The target is diphthamide biosynthesis protein 3.

Target sequence: MSDDEGISIYDEVEIEDMTFDEAMGVYQFPCPCGDKFQITLEDLLDEQDIAVCPSCSLMIRVIFDLDDLPKPPTSGASGGQVPITA

Starting antibody Fv, numbered sequentially along each chain: VH: EVQLVESGGGLVKPGGSLRLSCAASGFTFEDYSFSWVRQTPEKRLEWVATILNKEGVTYFPDSVQGRFTISRDNAKNSLYLQMNSLRAEDTAVYYCARENFEKKSMTLDSWGQGTTVTVSS VL: DIVMTQTPLSLSVTPGQPASISCKSSQSLVNSNGNNFLNWYLQKPGQSPQLLIYLASNRASGVPDRFSGSGSGTDFTLKISRVEAEDVGVYYCLQTVNKNLTFGGGTKVEIK

The two are predicted to dock like this:
């Protein structure tokens, strides 16, 4: 049986429902505490999917397709990392 | 001095609609998220709706999704629950409750006295 | 959804004797900080629920020290060291780890 039940996630949020701040390079979603969950584009490209609220202990899982992310400023960003493909 | 007062409960036939209100006082309403929680005749507590303090984000359990909507009017310090397509199992006392995060975790730290909704033929 | 199971369904307690209420969750209530997102509420007769315990073990303001919470992960306990008449009512646990808030089924405490 799965042993990952020890991680509790407040919500699972589609990345299209998040707001991207281009200046900061972060995706944001409202937290019930009044702050916002945040995850950087760099973290998403590194296949991390947990956005954390800086003011409280809540976490969300971001649902995204690696191919839909904005490309980093490296030429020929054709997926040097191993994307999770079906 | 935090006060929440529900109103709008009553008797309604199955398939009917009802709008509940929650009037708040004694705190800065717009800084808080709110939940509606109902208590069935069997004394079970069931969460039925949440509205966040920002961006109109709302959450519902599957049992009421698509039938209930939650809204707030920050200028009137008021929270609303619109209940449509009511069923007998929606019969309950409905509480509004304030979400508090002062302890770095959510608590429902203030509850109203409740308003009774009865869905019966 | 996280299922919260309370036992027993009811208690009949002699005044001054201890009481113990169990709450078990179908999933861990621990977040990344190691905190257990489990609250306890008491609903006295004719009243709205009131917060007793937050983060599994912390008493809310004004709650007597005869109330204590303990447990971690999926198994939680509320203890009343010496039950008094004012402690009569229904006790509920609540998980707040995710948006789909779920309560335990309640434990009715009576004085016999």
């Amino acid at each position: 049986m799965s042993d990952d039940e020890g991680i509790s996630i407040y919500d699972e949020v589609e990345i299209e429902d998040m707001t991207f701040d281009e200046a900061m390079g972060v995706y944001q979603f409202p937290c019930p505490c009044g702050d916002k969950f945040q995850i950087t584009l760099e973290d998403l490209l590194d296949e991390q999917d947990i956005a954390v609220c800086p003011s409280c202990s809540l976490m969300i899982r971001v649902i995204f397709d690696l191919d839909d992310l904005p490309k980093p400023p490296t030429s020929g960003a054709s997926g040097g990392q191993v994307p999770i493909t079906a | 001095e935090v006060q929440l007062v529900e109103s709008g409960g009553g008797l309604v036939k199955p398939g009917g609609s009802l709008r509940l209100s929650c009037a708040a006082s004694g705190f800065t309403f717009e800084d808080y998220s709110f939940s509606w929680v109902r208590q069935t005749p069997e004394k079970r507590l069931e969460w039925v709706a949440t509205i966040l303090n920002k961006e109109g984000v709302t959450y519902f359990p599957d049992s009421v999704q698509g039938r209930f909507t939650i809204s707030r009017d920050n200028a009137k310090n008021s929270l609303y629950l619109q209940m449509n397509s009511l069923r007998a199992e929606d019969t309950a006392v409905y509480y509004c409750a304030r979400e508090n995060f002062e302890k770095k975790s959510m608590t429902l730290d203030s509850w109203g006295q409740g308003t009774t909704v009865t869905v019966s033929s | 959804d996280i299922v919260m199971t309370q036992t027993p369904l009811s208690l009949s307690v002699t005044p001054g004797q201890p009481a113990s209420i169990s709450c078990k969750s179908s999933q861990s209530l621990v977040n990344s900080n190691g905190n257990n997102f489990l609250n306890w509420y008491l609903q006295k007769p004719g009243q709205s629920p009131q917060l007793l315990i937050y983060l599994a073990s912390n008493r809310a303001s004004g709650v007597p020290d005869r109330f204590s919470g303990s447990g971690s992960g999926t198994d939680f306990t509320l203890k009343i060291s010496r039950v008094e008449a004012e402690d009569v009512g229904v006790y509920y646990c609540l998980q707040t780890v995710n948006k789909n808030l779920t309560f335990g089924g309640g434990t009715k405490v009576e004085i016999k």

Every structure and effect described here is computed, and none rests on a binding measurement.

Step 1. VH Ser105, in CDR-H3, has no steady contact with the target. Is VH S105Q beneficial, detrimental or neutral?

Prediction: Neutral. VH Gln105 finds no lasting partner either, which probably explains the indifference. The starting design remains the incumbent, the best design so far.

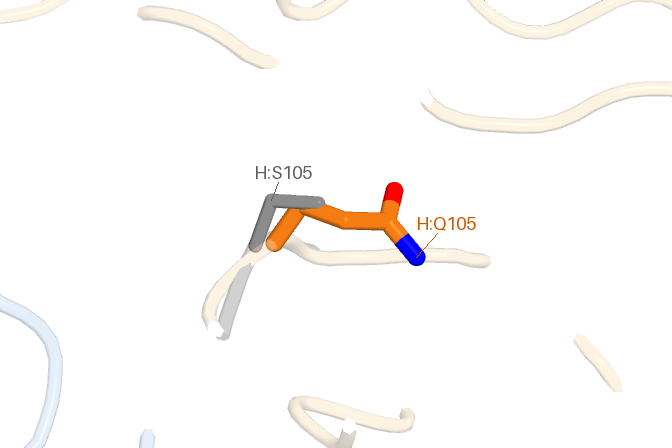
VH S105Q has no target residue close enough to draw; close-ups show the old side chain in gray, the new in orange and target residues in blue. These views use one predicted model apiece and draw its polar contacts as dashes; the description keeps to bonds found in a majority of the models.

Step 2. VH Glu55 lies against target Pro30 and forms a salt bridge with Lys36, while VH Lys104 grazes target Ser55. VH Tyr59 and VL Lys99 both contact and hydrogen-bond to the target's Tyr10–Asp11 segment. Would VH E55V, Y59L and K104V with VL K99A be expected to raise or lower binding?

Prediction: Lower it, and by a lot. No reliable binding arrangement emerges. Losing the salt bridge and the tyrosine's hydrogen bond together is a plausible cause, though no single mutation can be blamed.

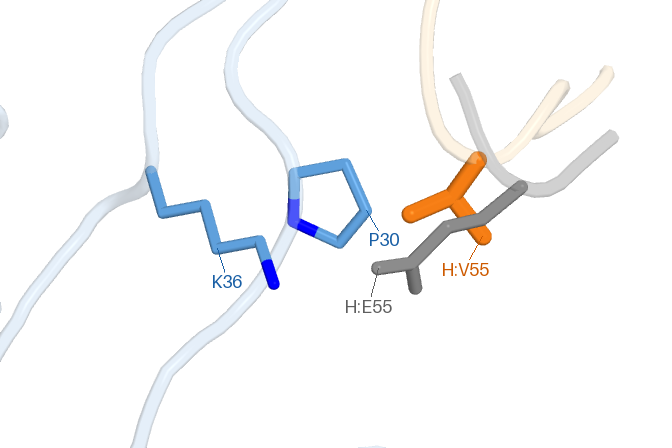
VH E55V, laid onto the incumbent's pose, with target Pro30 and Lys36.

Step 3. VH Leu52 rests on target Pro30 and Pro32, VH Tyr59 hydrogen-bonds to target Asp11, and VH Phe101 covers target Pro32 and Cys33. The backbone of VL Ser28 bonds to target Ser8. Would one anticipate weaker binding from VH L52I, Y59F and F101Y with VL S28R?

Prediction: Yes, weaker binding is anticipated, and the variant's placement is uncertain. The VH mutations look conservative, yet they alter branching, remove a bonding hydroxyl and add another at a nonpolar contact. Any of these, or the VL arginine, could be responsible.

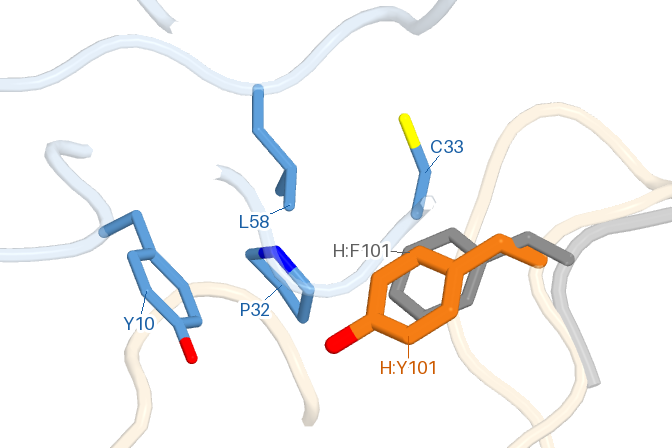
VH F101Y, laid onto the incumbent's pose, with target Tyr10, Pro32, Cys33 and Leu58.

Step 4. VH Glu55, in CDR-H2, touches target Pro30 and pairs with Lys36. Which label fits VH E55L alone: beneficial, detrimental or neutral?

Prediction: Strongly detrimental. The complex can no longer be modelled with confidence. Leucine could offer the proline a nonpolar surface but cannot pair with lysine, suggesting that the carboxylate matters.

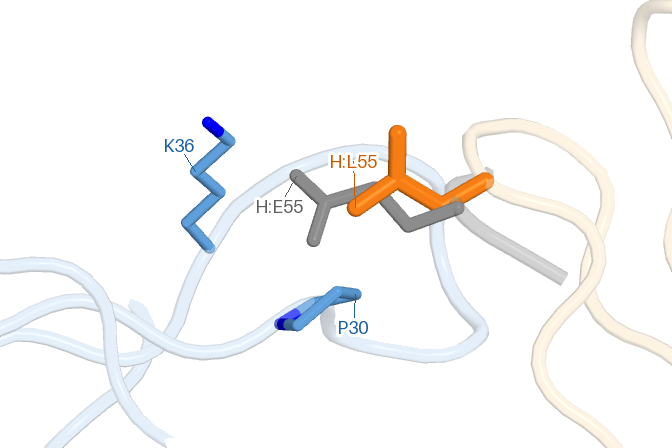
VH E55L, laid onto the incumbent's pose, with target Pro30 and Lys36.

Step 5. The incumbent still has VH Glu55 beside target Pro30 and Lys36. Should VH E55W raise or lower binding?

Prediction: Lower it, most likely, though less severely than leucine. The pose is again uncertain. An aromatic ring can associate with proline or lysine, but it apparently falls short of replacing the salt bridge.

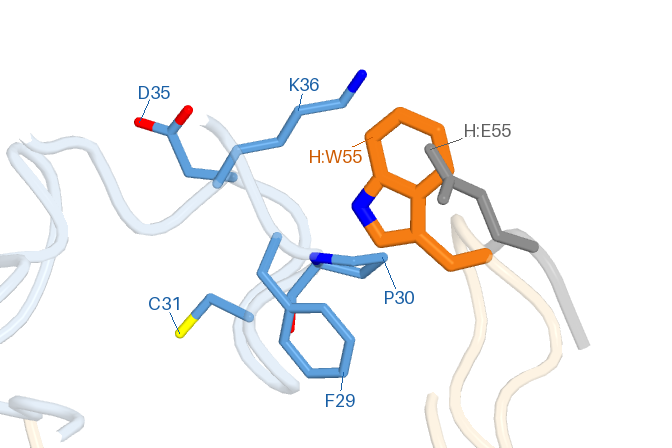
VH E55W, laid onto the incumbent's pose, with target Phe29, Pro30, Cys31, Asp35 and Lys36.

Step 6. VL Lys99, in CDR-L3, lies along target Tyr10 and Asp11 and shares a backbone hydrogen bond with Tyr10. Would one expect VL K99Q to bind less well than the incumbent?

Prediction: Yes, weaker binding is expected, with no dependable pose. Glutamine could make the same backbone bond, so the likelier loss is the long, positive side chain next to acidic target Asp11.

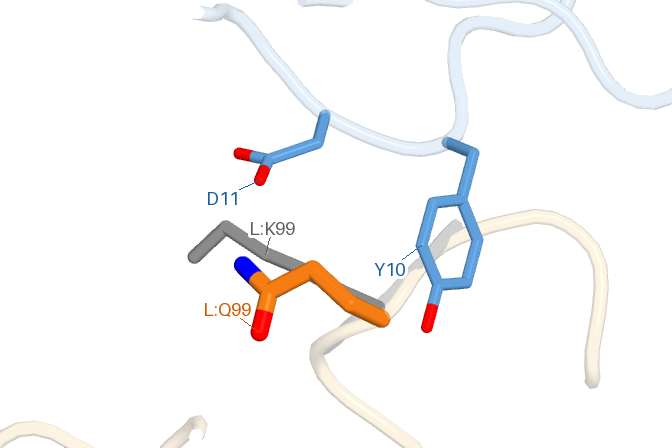
VL K99Q with target Tyr10 and Asp11.

Step 7. VH Asn53, in CDR-H2, only brushes target Cys31, Pro32 and Gly34. Is VH N53T beneficial, detrimental or neutral?

Prediction: Beneficial, and the variant becomes the incumbent. VH Thr53 makes similarly faint contact with target Pro32 and Gly34, so the contacts do not explain the gain. A small polar residue may simply suit this loop's shape.

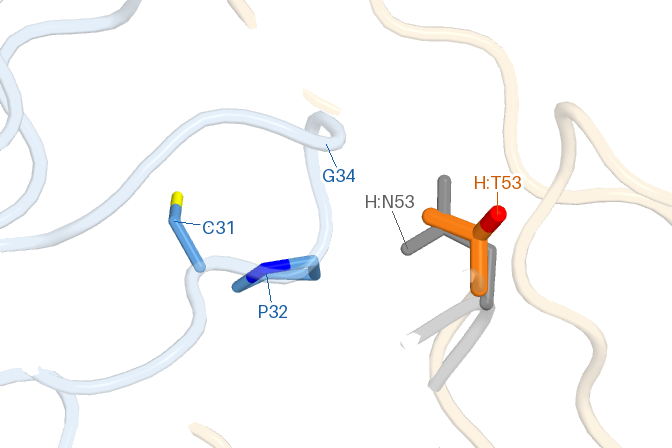
VH N53T with target Cys31, Pro32 and Gly34.

Step 8. VH Thr53 skims target Pro32 and Gly34, VH Tyr59 engages target Tyr10 and Asp11, and VH Phe101 meets target Pro32 and Cys33. VL Ser28 has no steady contact in this incumbent. Would VH T53M, Y59A and F101R with VL S28Q raise or lower binding?

Prediction: Lower it sharply, leaving no credible pose. Removing aromatic rings from two separate parts of the interface may well be the cause, but the mutations' effects cannot be separated.

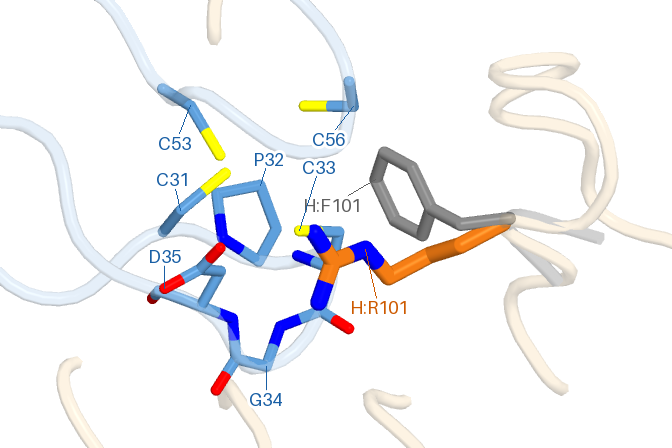
VH F101R, laid onto the incumbent's pose, with target residues including Pro32, Cys33 and Cys56.

Step 9. VH Phe101, in CDR-H3, sets its ring against target Pro32 and Cys33. Would one anticipate weaker binding from VH F101E alone?

Prediction: Yes, much weaker binding is anticipated, and the Fv cannot be placed reliably. Glutamate gives up the ring and would bring a charge to a largely nonpolar patch, where shedding its water is probably costly.

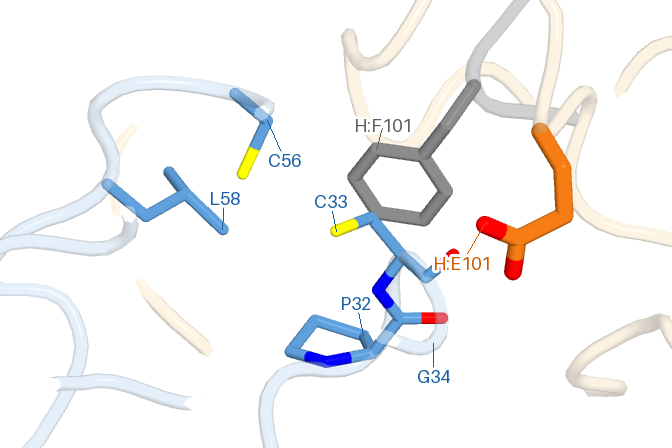
VH F101E, laid onto the incumbent's pose, with target Pro32, Cys33, Gly34, Cys56 and Leu58.

Step 10. VH Glu55 pairs with target Lys36, and VH Tyr59 bonds to target Asp11. In CDR-L1, VL Ser32 touches target Met59 and VL Phe37 touches target Leu58. Are VH E55K and Y59S with VL S32G and F37I beneficial, detrimental or neutral?

Prediction: Strongly detrimental, with no well-defined complex. Putting a lysine opposite target Lys36 would turn attraction into repulsion. That fits the earlier results at VH position 55, although the other mutations may contribute.

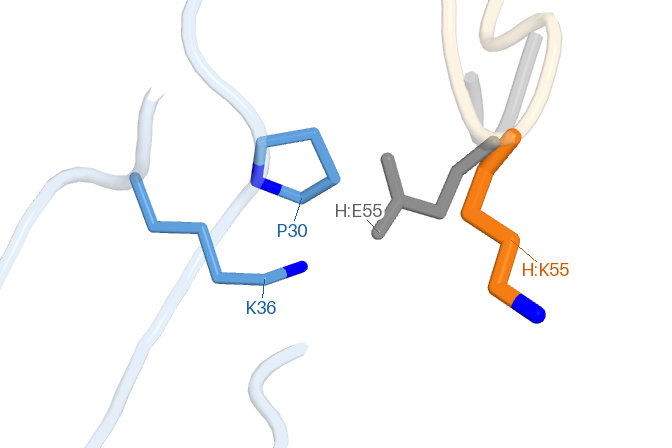
VH E55K, laid onto the incumbent's pose, with target Pro30 and Lys36.

Step 11. VH Ser33, in CDR-H1, hydrogen-bonds to the backbone of target Pro32. Is VH S33W expected to raise or lower binding?

Prediction: Lower it, most likely. VH Trp33 spreads over target Pro30, Cys31 and Pro32, but the serine's bond goes and the pose shifts. New contacts form, including VH Met106 with target Pro32 and VL Asn31 with the backbone of target Cys56. Meanwhile VH Lys54 loses target Gly34 and VH Glu55 leaves target Pro30, suggesting that the added surface does not repay the disturbance to CDR-H2.

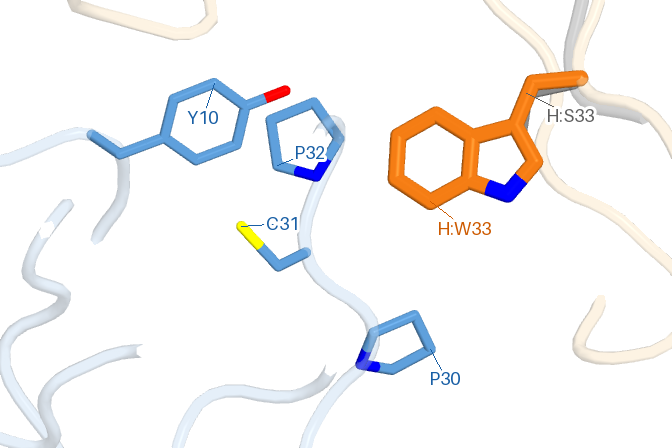
VH S33W, with the old binder laid onto the new pose, beside target Tyr10, Pro30, Cys31 and Pro32.

Step 12. VH Gly56 has no steady target contact and sits between VH Glu55 and Val57, which both touch target Pro30. Would one expect VH G56D to bind less well than the incumbent?

Prediction: Yes, far weaker binding is expected, and no trustworthy pose is found. Direct contacts offer no explanation. Glycine allows backbone angles that other residues resist, so it may let CDR-H2 turn and position its neighbours.

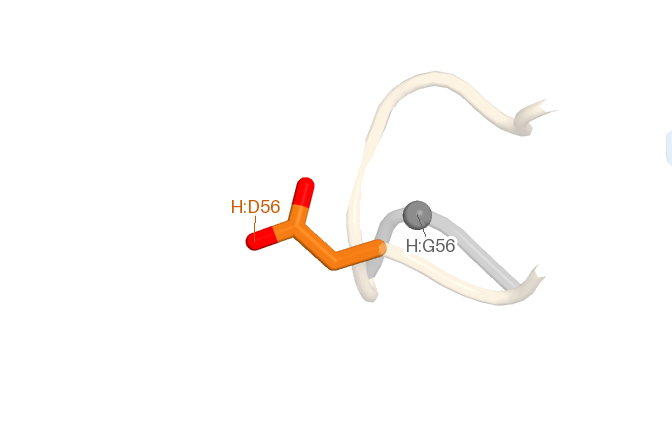
VH G56D, with no target residue close enough to draw.

Step 13. VL Ser32 touches target Met59, VL Phe37 lies against target Leu58, and VL Asn98 meets target Tyr10. Which label fits VL S32I, F37A and N98M together: beneficial, detrimental or neutral?

Prediction: Beneficial, and all three carry into the new incumbent. VL Ile32 reaches target Val52 and Ser57 as well as Met59, and VH Ser33 settles against target Pro32. VL Ala37 has no steady contact, and VL Met98 only grazes target Ile9 and Tyr10. The isoleucine's broader nonpolar contact is a plausible source of the gain, but it is not tested alone.

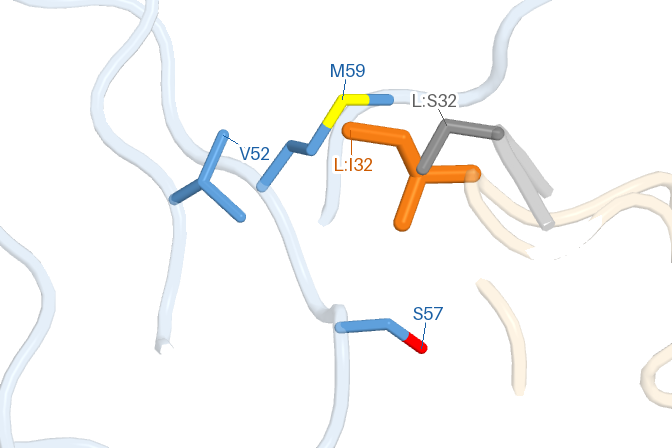
VL S32I with target Val52, Ser57 and Met59.

Step 14. In this incumbent, the backbone of VL Ser28 hydrogen-bonds to target Ser8. Should VL S28I raise or lower binding?

Prediction: Neither; binding would likely stay about the same. VL Ile28 makes only glancing contact with target Gly6 and Ser8. The bond already comes and goes between incumbents, so it may count for little. The serine stays.

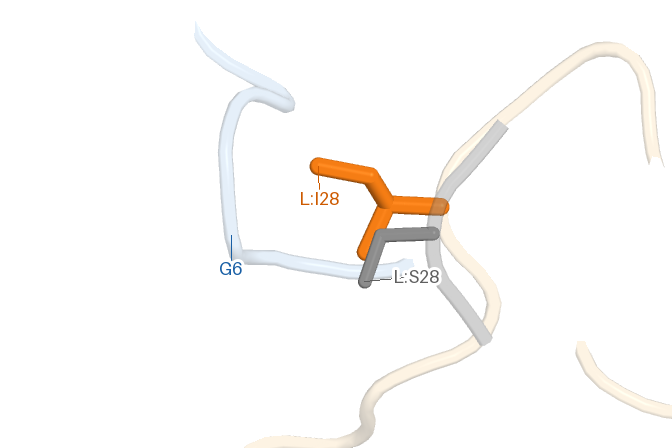
VL S28I with target Gly6.

Step 15. VH Ser33 now both rests against target Pro32 and bonds to its backbone. Would one anticipate weaker binding from VH S33P?

Prediction: Yes, much weaker binding is anticipated. VH Pro33 hardly reaches target Pro32, and VH Lys54 loses its hold on target Gly34, as it does with tryptophan here. Proline cannot donate a hydrogen bond and constrains the backbone. Both results suggest that serine helps seat this target loop.

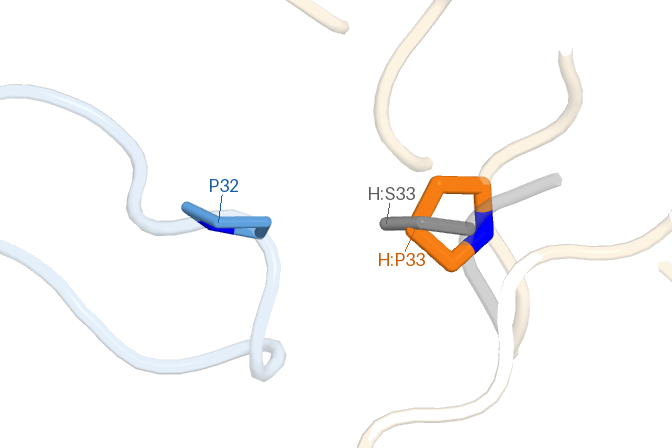
VH S33P with target Pro32.

Step 16. VH Ser105 and Met106 have no steady target contacts, VL Asn31 brushes target Ser57, and VL Val97 lies against target Ser8. Are VH S105Q and M106I with VL N31D and V97S beneficial, detrimental or neutral?

Prediction: Beneficial, and this variant becomes the incumbent. VH Ile106 nestles against target Tyr10, Pro32 and Leu58, and VL Asp31 closes on target Ser57. VH Gln105 skims target Ser57 and Leu58, while VL Ser97 lightly touches target Ser8 through Tyr10.

Elsewhere, VH Lys104 gains target Cys56 and Ser57, and VL Met98 firms up against target Tyr10. VL Ile32 lets go of target Val52, and VH Ser33 loosens against target Pro32 while keeping its hydrogen bond. Bridging three nonpolar target residues with isoleucine may help, but the credit belongs to the set; VH S105Q alone is neutral in the starting design.

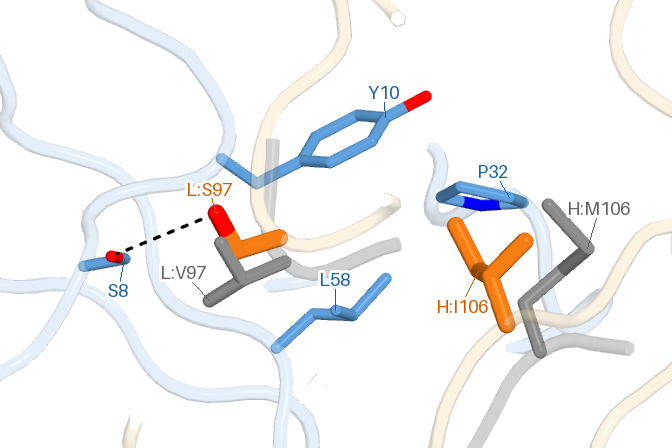
VL V97S and VH M106I with target Ser8, Tyr10, Pro32 and Leu58.

Step 17. VH Thr53 lightly touches target Pro32, Cys33 and Gly34. Would VH T53I be expected to raise or lower binding?

Prediction: Lower it, most likely, so threonine stays. VH Ile53 presses more firmly on target Gly34, yet the closer contact brings no benefit. Both residues are beta-branched, so threonine's smaller size or its hydroxyl may be what suits this position.

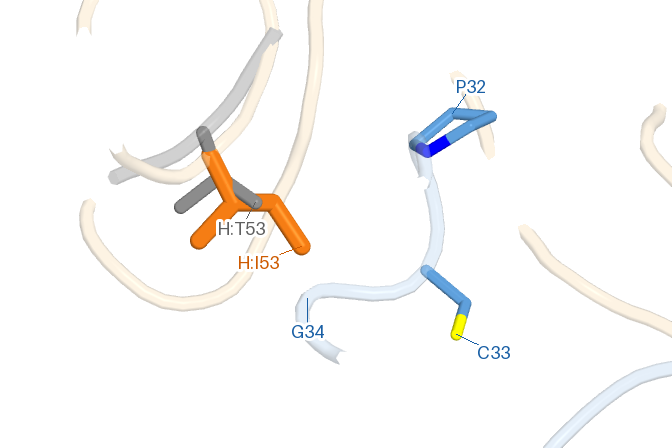
VH T53I with target Pro32, Cys33 and Gly34.

The best design overall comes from step 16 and carries VH N53T, S105Q and M106I with VL N31D, S32I, F37A, V97S and N98M. It is predicted to bind far better than the starting design, through a confidently modelled interface.

Final sequence: VH: EVQLVESGGGLVKPGGSLRLSCAASGFTFEDYSFSWVRQTPEKRLEWVATILTKEGVTYFPDSVQGRFTISRDNAKNSLYLQMNSLRAEDTAVYYCARENFEKKQITLDSWGQGTTVTVSS VL: DIVMTQTPLSLSVTPGQPASISCKSSQSLVDINGNNALNWYLQKPGQSPQLLIYLASNRASGVPDRFSGSGSGTDFTLKISRVEAEDVGVYYCLQTSMKNLTFGGGTKVEIK

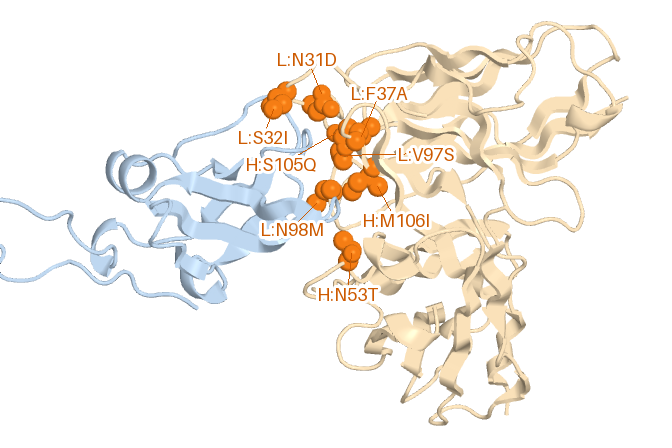
The final complex, with the target in pale blue, the binder in pale orange and side chains that differ from the start as orange spheres.

What does this target want from a binder? Along its Phe29–Lys36 stretch, the predictions favor nonpolar cover flanked by specific polar contacts. VH Leu52, Val57 and Phe101 supply the cover, VH Ser33 and Lys54 bond to the target backbone, and VH Glu55 pairs with target Lys36. A small polar threonine is preferred at VH 53, and glycine at VH 56.

At target Tyr10 and Asp11, the favored design keeps the ring and hydroxyl of VH Tyr59, though that residue is never varied alone. It also keeps the positive VL Lys99, which forms a salt bridge with target Asp11 in the final model. Nearby, VL Met98 meets target Tyr10, and the backbone of VL Val30 bonds to target Ser8.

Around target Cys56 through Met59, the favored combinations place branched nonpolar side chains at VH 106 and VL 32. VL Asp31 touches target Ser57, which also hydrogen-bonds to VL Asn33 and the backbone of VH Lys104.

The predictions argue against trading the charges at VH 55 or VL 99 for neutral side chains, or putting an acid at VH 56 or 101. They also disfavor tryptophan or proline at VH 33 and isoleucine at VH 53. Here, extra contact seems useful only when the existing hydrogen bonds, charge pairs and loop shapes can accommodate it.